Researcher: A methionine sits in a loop at this site on 3-methylmercaptopropionyl-CoA ligase from Alphaproteobacteria, and a 72-residue minibinder lies against it.

Target: MYTLVITGGFNVYPKEIEDEIDAIPGVFESAVIGLPHKDFGEGVTAVVVRSKEAGVDEKTILAALDGRLAKFKLPKRVVFVDELPRNTMGKVQKNVLREHFADLYIPSARAS

Starting binder: SAFERIARAIDAFFDADLDDLEAAIAEGERLELEFIRLAEGSGDPRRVRAILRKIRRRMRYMYRRYRRRRRQ

The two are predicted to dock like this:
Amino acid sequence: MYTLVITGGFNVYPKEIEDEIDAIPGVFESAVIGLPHKDFGEGVTAVVVRSKEAGVDEKTILAALDGRLAKFKLPKRVVFVDELPRNTMGKVQKNVLREHFADLYIPSARAS
Amino acid sequence: SAFERIARAIDAFFDADLDDLEAAIAEGERLELEFIRLAEGSGDPRRVRAILRKIRRRMRYMYRRYRRRRRQ
């Protein structure tokens, strides 16, 4: 078990989901991370880089996955970035993504 | 299956903290060739293409660093 997300008590393997997302027309690459979520412990989250002319959106990606992955594996959110952060060896730096999107599932903390 | 085993080995390669550049390049090249050979009969060309794009993208970063060797 190298990298996994535990959501609602289920083990989810990001690579499985990434491989499916990366095969969707219009997707250049993806990284799947777990983010804090009050109901599930971790919310499965897809961070997607779109291909240049692609108009693919969150709804289209989720619809494409629905027939290919079990429901508990589906990302709760799909967010888009221009590029994935990488180290000099080309490894995607998921810690940077987790920090950037840390509050995605948290109701506005500044409003409290 | 052999295809699933190579796919898992590729996942492990992407998750590893690699610190020996020449060894990492050699392993990446080996995995790419083995994957191409095994993928020929997979029946899922979209998945194959996506995985191969990932491998080649990672290899480009390593090749770029290799060309700049001695600057670490």
């Amino acid at each position: 078990m190298y990298t996994l997300v535990i959501t609602g008590g289920f083990n989810v393997y990001p690579k499985e989901i990434e491989d499916e997302i990366d095969a969707i027309p219009g997707v250049f690459e993806s990284a799947v991370i777990g983010l804090p979520h009050k109901d599930f412990g971790e919310g499965v989250t897809a961070v997607v880089v779109r291909s240049k002319e692609a108009g693919v959106d969150e709804k289209t990606i989720l619809a494409a996955l629905d027939g290919r992955l079990a429901k508990f594996k589906l990302p709760k959110r799909v967010v888009f970035v221009d590029e994935l952060p990488r180290n000099t060896m080309g490894k995607v730096q998921k810690n940077v993504l987790r920090e950037h999107f840390a509050d995605l599932y948290i109701p506005s903390a500044r409003a409290s | 299956s052999a295809f699933e085993r190579i796919a898992r080995a590729i996942d492990a390669f992407f998750d590893a903290d690699l610190d020996d550049l020449e060894a990492a390049i050699a392993e990446g090249e080996r995995l790419e060739l083995e994957f191409i050979r095994l993928a020929e009969g997979s029946g899922d060309p979209r998945r194959v293409r996506a995985i191969l794009r990932k491998i080649r993208r990672r290899m480009r970063y390593m090749y770029r660093r290799y060309r700049r060797r001695r600057r670490q």

What surrounds that methionine?

Modeller: It is the target's M89, in the loop from R86 to K91. The site also includes F28 and E29 on a strand, and K15, E18, D19, D22 and A23 on a helix. All structures and outcomes here are computed, with each verdict coming from a prediction rather than an assay. Each candidate is compared with the template, the best design so far.

Researcher: Substitutions always refer to the binder, then. What does R58->W do? This helix 3 arginine hydrogen-bonds to the target's M89 backbone and rests against G90 and K91.

Modeller: It is predicted to weaken binding sharply, and no reliable pose emerges. A rigid indole probably cannot copy arginine's long reach to the backbone.

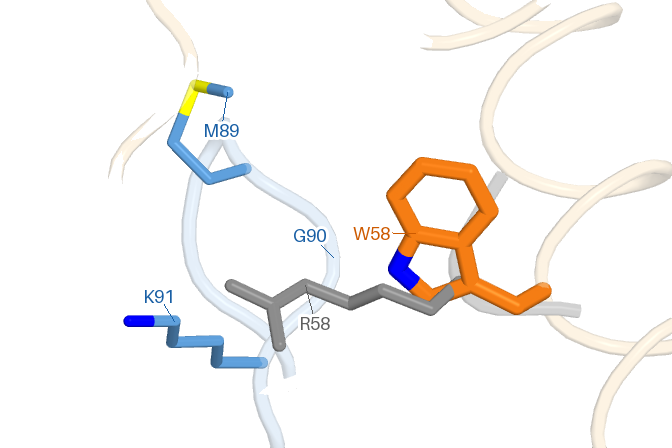
R58->W beside target M89, G90 and K91, with the old side chain gray, the new one orange and the target's residues blue. Dashes in these pictures mark polar contacts in a single prediction; some don't hold up in repeat predictions, and the text doesn't count them.

Researcher: And A50->V/R57->E/Y61->S, all in helix 3? On the target, A50 touches D22 and A23, and Y61 touches R86 and G90. R57 lies against F28, E29 and R86, with a hydrogen bond to the F28 backbone and a salt bridge to E29.

Modeller: This candidate ranks far lower, with its placement uncertain. Glutamate may repel the target's E29, and serine offers little of tyrosine's surface, but the effects cannot be separated.

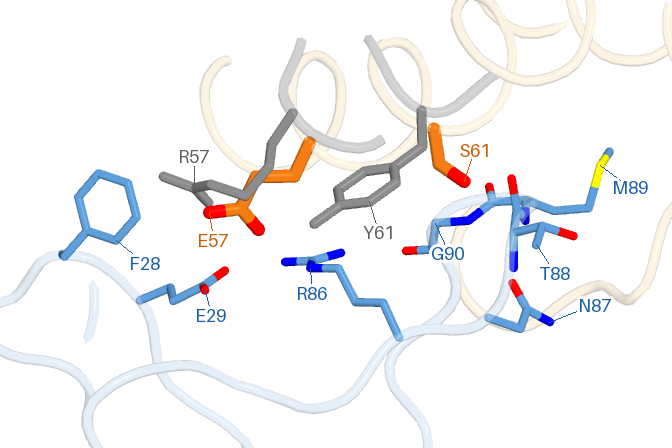
R57->E/Y61->S laid onto the template's pose, near target F28, E29, R86 and G90.

Researcher: What about D19->T/A50->R/R65->T? The binder's D19 is a loop residue without steady contact, A50 meets the target's D22 and A23, and R65 packs against and hydrogen-bonds to its T88.

Modeller: It ranks much lower and has no dependable pose. Threonine may be too short to reach T88, and it suits a helix poorly, though any of the three could contribute.

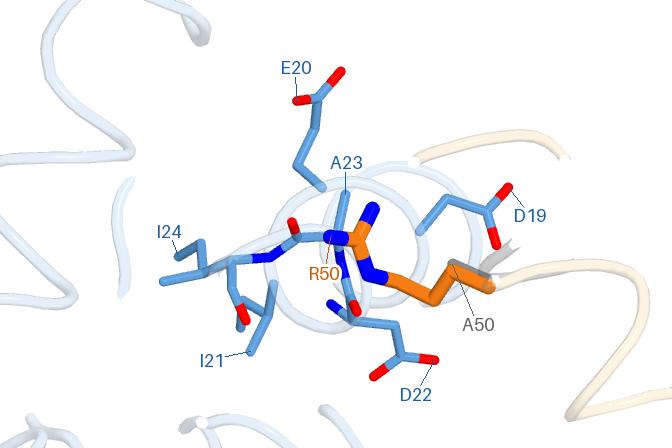
A50->R laid onto the template's pose, near target D19, D22 and A23.

Researcher: Take L18->F/A50->R/R57->I. L18, in a loop, grazes the target's M89. A50 still touches D22 and A23, and R57 meets F28, E29 and R86.

Modeller: These substitutions are predicted to strengthen binding greatly, and the candidate becomes the template. F18 still only grazes M89, R50 lies against D22 and A23, and I57 packs on F28. The binder's K54 shifts its salt bridge from the target's D19 to D22. Isoleucine may suit the aromatic F28 while removing a positive charge near R86, but no substitution is isolated. A50->R is at least tolerable in this company.

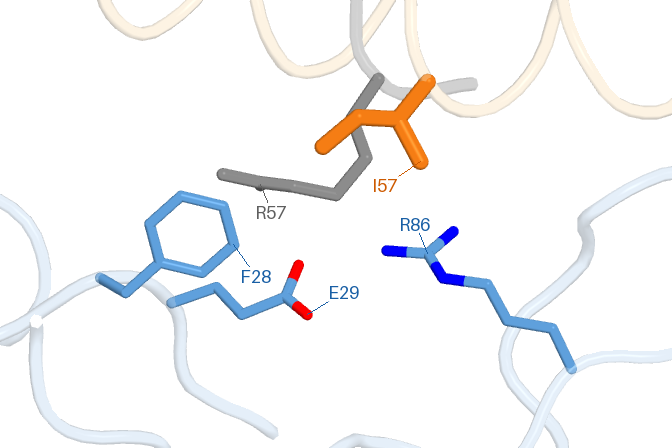
R57->I with target F28, E29 and R86.

Researcher: How does D11->G/F18->K/L21->V fare? D11, in helix 1, touches the target's K15 and sits near its like-charged D19. F18 brushes M89, and L21, in helix 2, packs against it.

Modeller: It ranks far lower. K18 and V21 both contact M89, but G11 has no steady partner, and the binder's D17 stops packing on K91. Glycine may also loosen the helix.

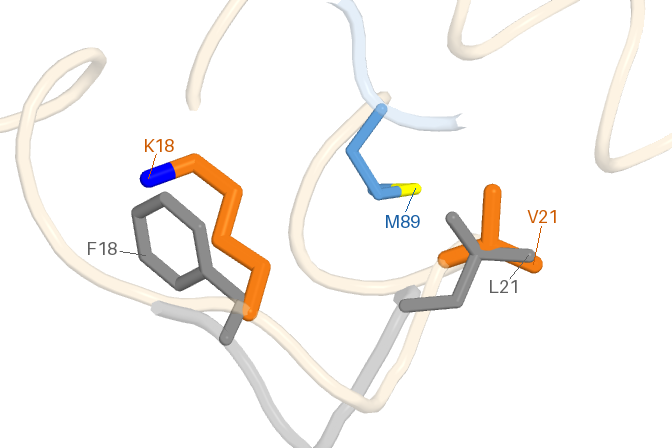
L21->V/F18->K around target M89.

Researcher: And D11->S alone, changing that aspartate beside the target's K15?

Modeller: Predicted binding weakens. Serine hardly reaches K15, and although other residues gain contacts, the binder's Y61 loses its packing on T88 and M89. A negative charge near that lysine seems useful, which fits the glycine result too.

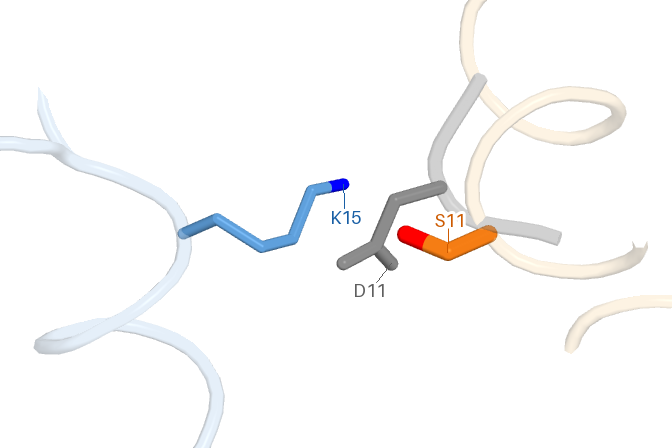
D11->S beside target K15.

Researcher: What of F14->V? This helix 1 phenylalanine just skims the target's K15 and K91.

Modeller: It ranks higher and is carried forward. V14 has no steady target contact, while the binder's F18 now packs on M89 and K54 loses its salt bridge to D22. Less bulk may let the neighbouring loop settle.

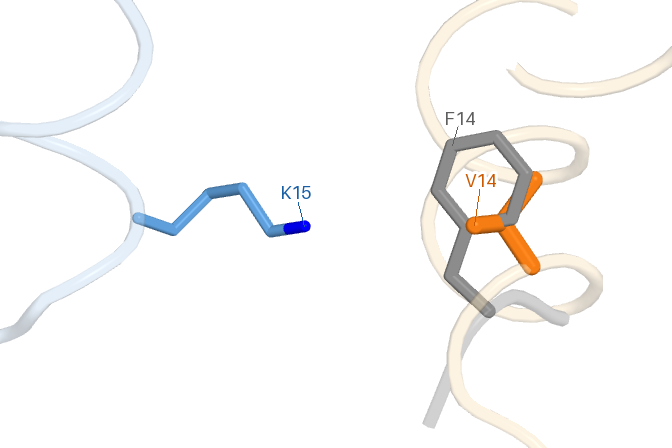
F14->V near target K15.

Researcher: Consider D15->E/F35->L/R60->S/R65->Y. D15 forms a salt bridge with the target's K15 and, through its backbone, a hydrogen bond to K91. R65 hydrogen-bonds to T88 and touches M89. F35 and R60 have no steady contact.

Modeller: The set is predicted to strengthen binding and joins the template. Y65 packs on T88 and M89, while L35 and S60 stay clear. E15 keeps the backbone bond but approaches the target's like-charged E18, and the binder's D11 now forms the salt bridge with K15. A ring against the loop could help, though the credit belongs to the group.

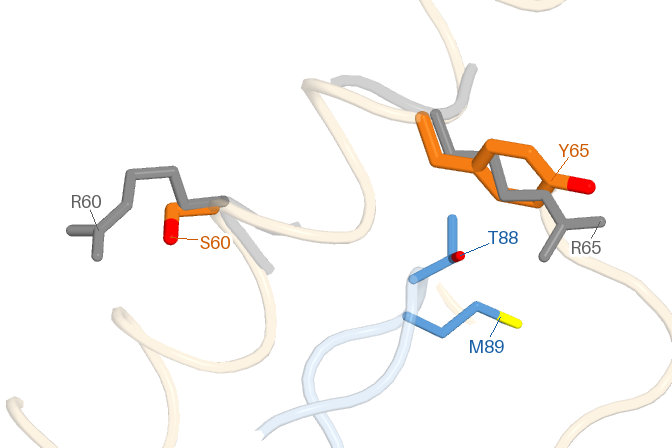
R65->Y/R60->S, shown with target T88 and M89.

Researcher: What happens with D17->W/Y61->Q/Y65->S? The loop residue D17 packs and pairs its charge with the target's K91. Y61 covers R86, T88, M89 and G90, and Y65 covers T88 and M89.

Modeller: The ranking drops steeply, and no convincing pose remains. Removing both rings and the salt bridge probably leaves too little to hold the target's loop.

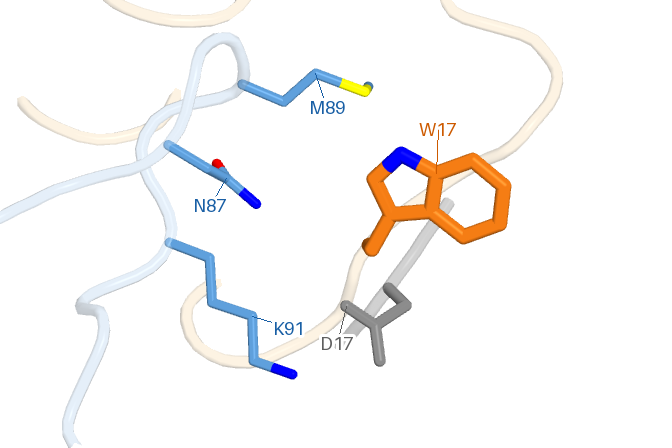
D17->W laid onto the template's pose, near target N87, M89 and K91.

Researcher: And A12->N/D17->S/R58->Y? A12 has no steady contact, D17 pairs with the target's K91, and R58 bonds to the M89 backbone beside G90 and K91.

Modeller: Binding is predicted to weaken greatly, again without a trustworthy pose. Tyrosine may share tryptophan's difficulty at 58, but serine also removes the charge facing K91.

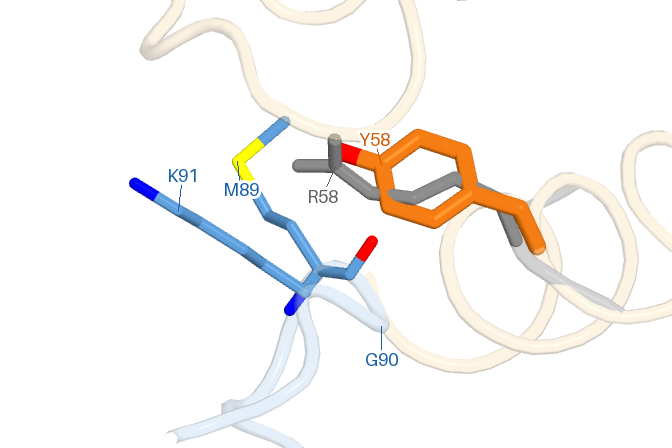
R58->Y laid onto the template's pose, near target M89, G90 and K91.

Researcher: What does R69->L do, late in helix 3, where the arginine has no steady target contact?

Modeller: The ranking is essentially unchanged, so the template stays. Leucine makes no lasting contact either, which probably explains the indifference.

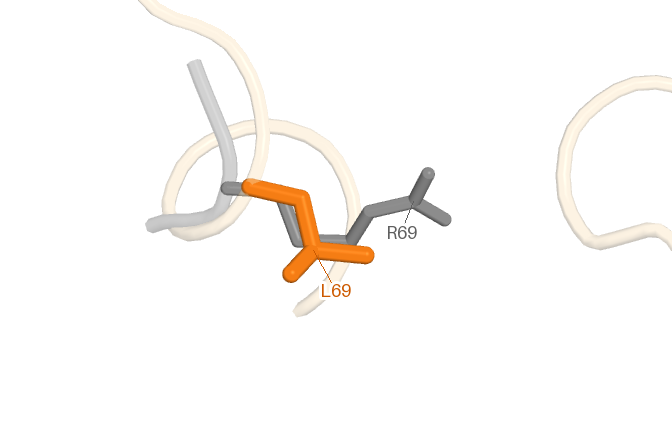
R69->L, with no target residue close enough to draw.

Researcher: And L33->R/Y66->R/R69->L? L33 is in helix 2, the others are in helix 3, and none steadily touches the target.

Modeller: This one ranks higher, and all three are kept. The new side chains also stay off the target, so contacts do not explain the gain. R69->L alone is neutral, which points to the other two or the combination.

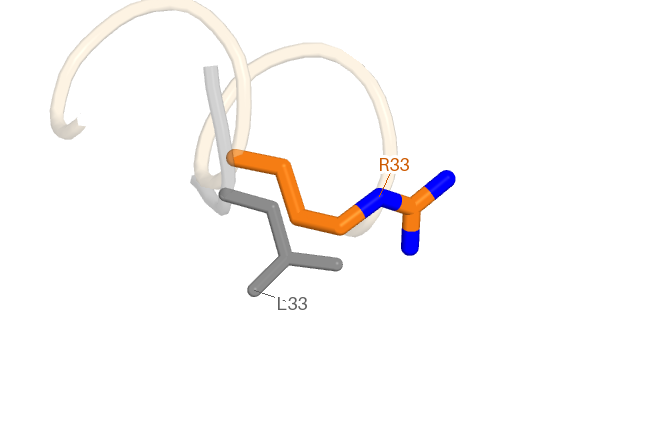
L33->R, with no target residue within drawing range.

Researcher: How about D11->S/A16->K/L21->F/Y65->F? On the target, D11 pairs with K15, A16 brushes K91, L21 rests on M89, and Y65 on T88 and M89.

Modeller: It ranks far lower. F21 and F65 keep those contacts, but the binder's F18 loses its packing on M89, perhaps crowded by F21. S11 gives up the salt bridge, and K16 brings a positive charge near K91. D11->S is already unfavourable alone, though it may not explain the whole drop.

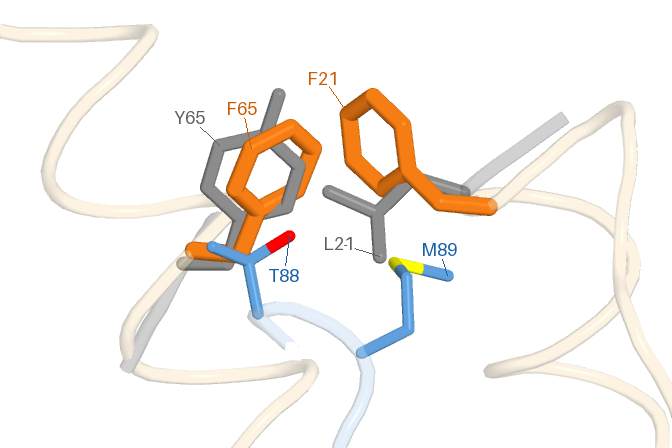
Y65->F/L21->F with target T88 and M89.

Researcher: What about E15->I? The glutamate touches the target's Y2, lies near E18, and hydrogen-bonds through its backbone to K91.

Modeller: A large weakening of binding is predicted, and the pose becomes unreliable. Aspartate and glutamate both support a pose here, so an acid between the target's lysines may matter. Branched isoleucine might also disturb the backbone bond.

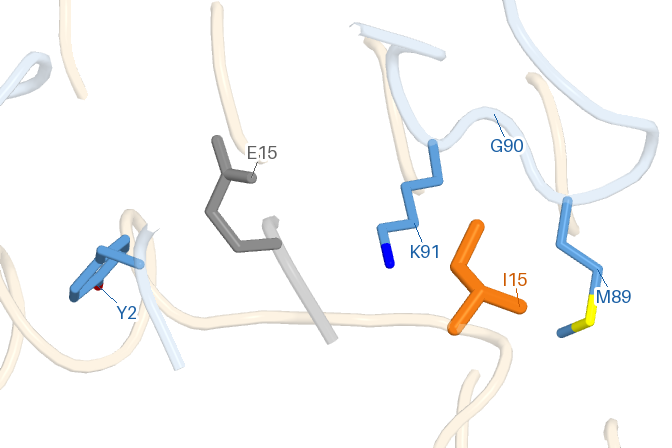
E15->I laid onto the template's pose, near target Y2, M89, G90 and K91.

Researcher: And A16->F/L21->I/I57->V/R58->F? On the target, A16 skims K91, L21 touches M89, I57 touches F28 and R86, and R58 bonds to the M89 backbone.

Modeller: The candidate ranks much lower and lacks a credible pose. Phenylalanine's side chain cannot make that hydrogen bond, and the result matches the other aromatics at 58, although the accompanying substitutions may add to the loss.

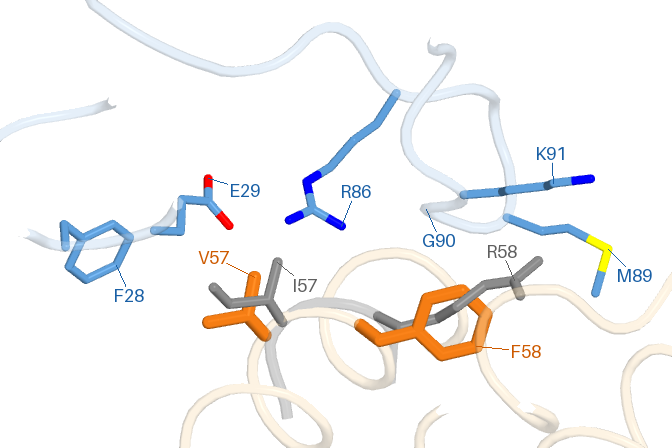
R58->F/I57->V laid onto the template's pose, near target F28, R86, M89 and K91.

Researcher: What does R71->A do, near the end of helix 3 and without steady target contact?

Modeller: It ranks about level and is not adopted. Alanine also stays off the target, so there is presumably little to gain or lose.

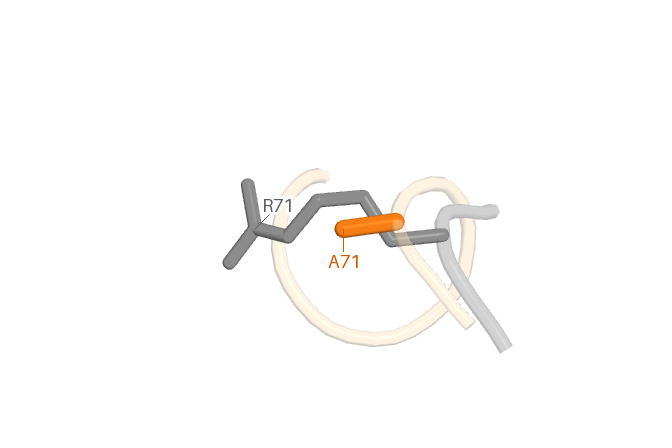
R71->A, with no target residue near enough to show.

Researcher: Which design is best overall?

Modeller: The template carrying F14->V/D15->E/L18->F/L33->R/F35->L/A50->R/R57->I/R60->S/R65->Y/Y66->R/R69->L. It ranks far higher than the start, with a confidently predicted interface.

Final binder: SAFERIARAIDAFVEADFDDLEAAIAEGERLERELIRLAEGSGDPRRVRRILRKIRIRMSYMYRYRRRLRRQ

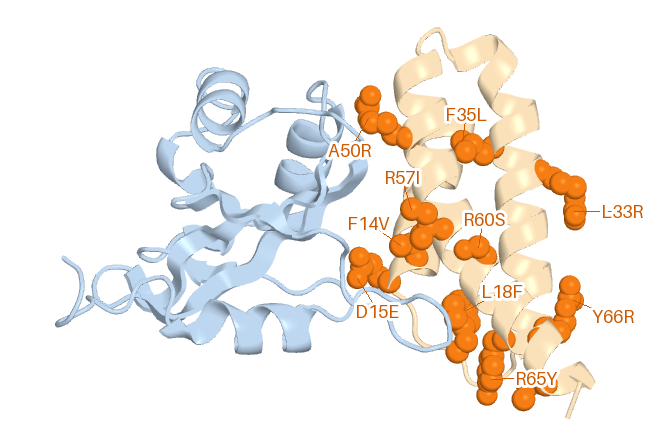
The whole final complex, with the target pale blue, the binder pale orange and side chains that differ from the start as orange spheres.

Researcher: So what does this target want from a binder?

Modeller: The predictions favor surrounding the target's M89 with nonpolar and aromatic side chains, here the binder's F18, L21, Y61, M62 and Y65, while R58 hydrogen-bonds to its backbone. They favor acids at binder positions 11, 15 and 17, near the target's K15 and K91, and valine over phenylalanine at 14. The best design also sets I57 against the target's F28 and R50 against D22 and A23.

Avoid aromatics at 58, removing those acids, and swapping the tyrosines for small polar residues. Single substitutions support the preferences at 11, 14, 15 and 58, while the rest come from grouped changes or modelled contacts and are less certain.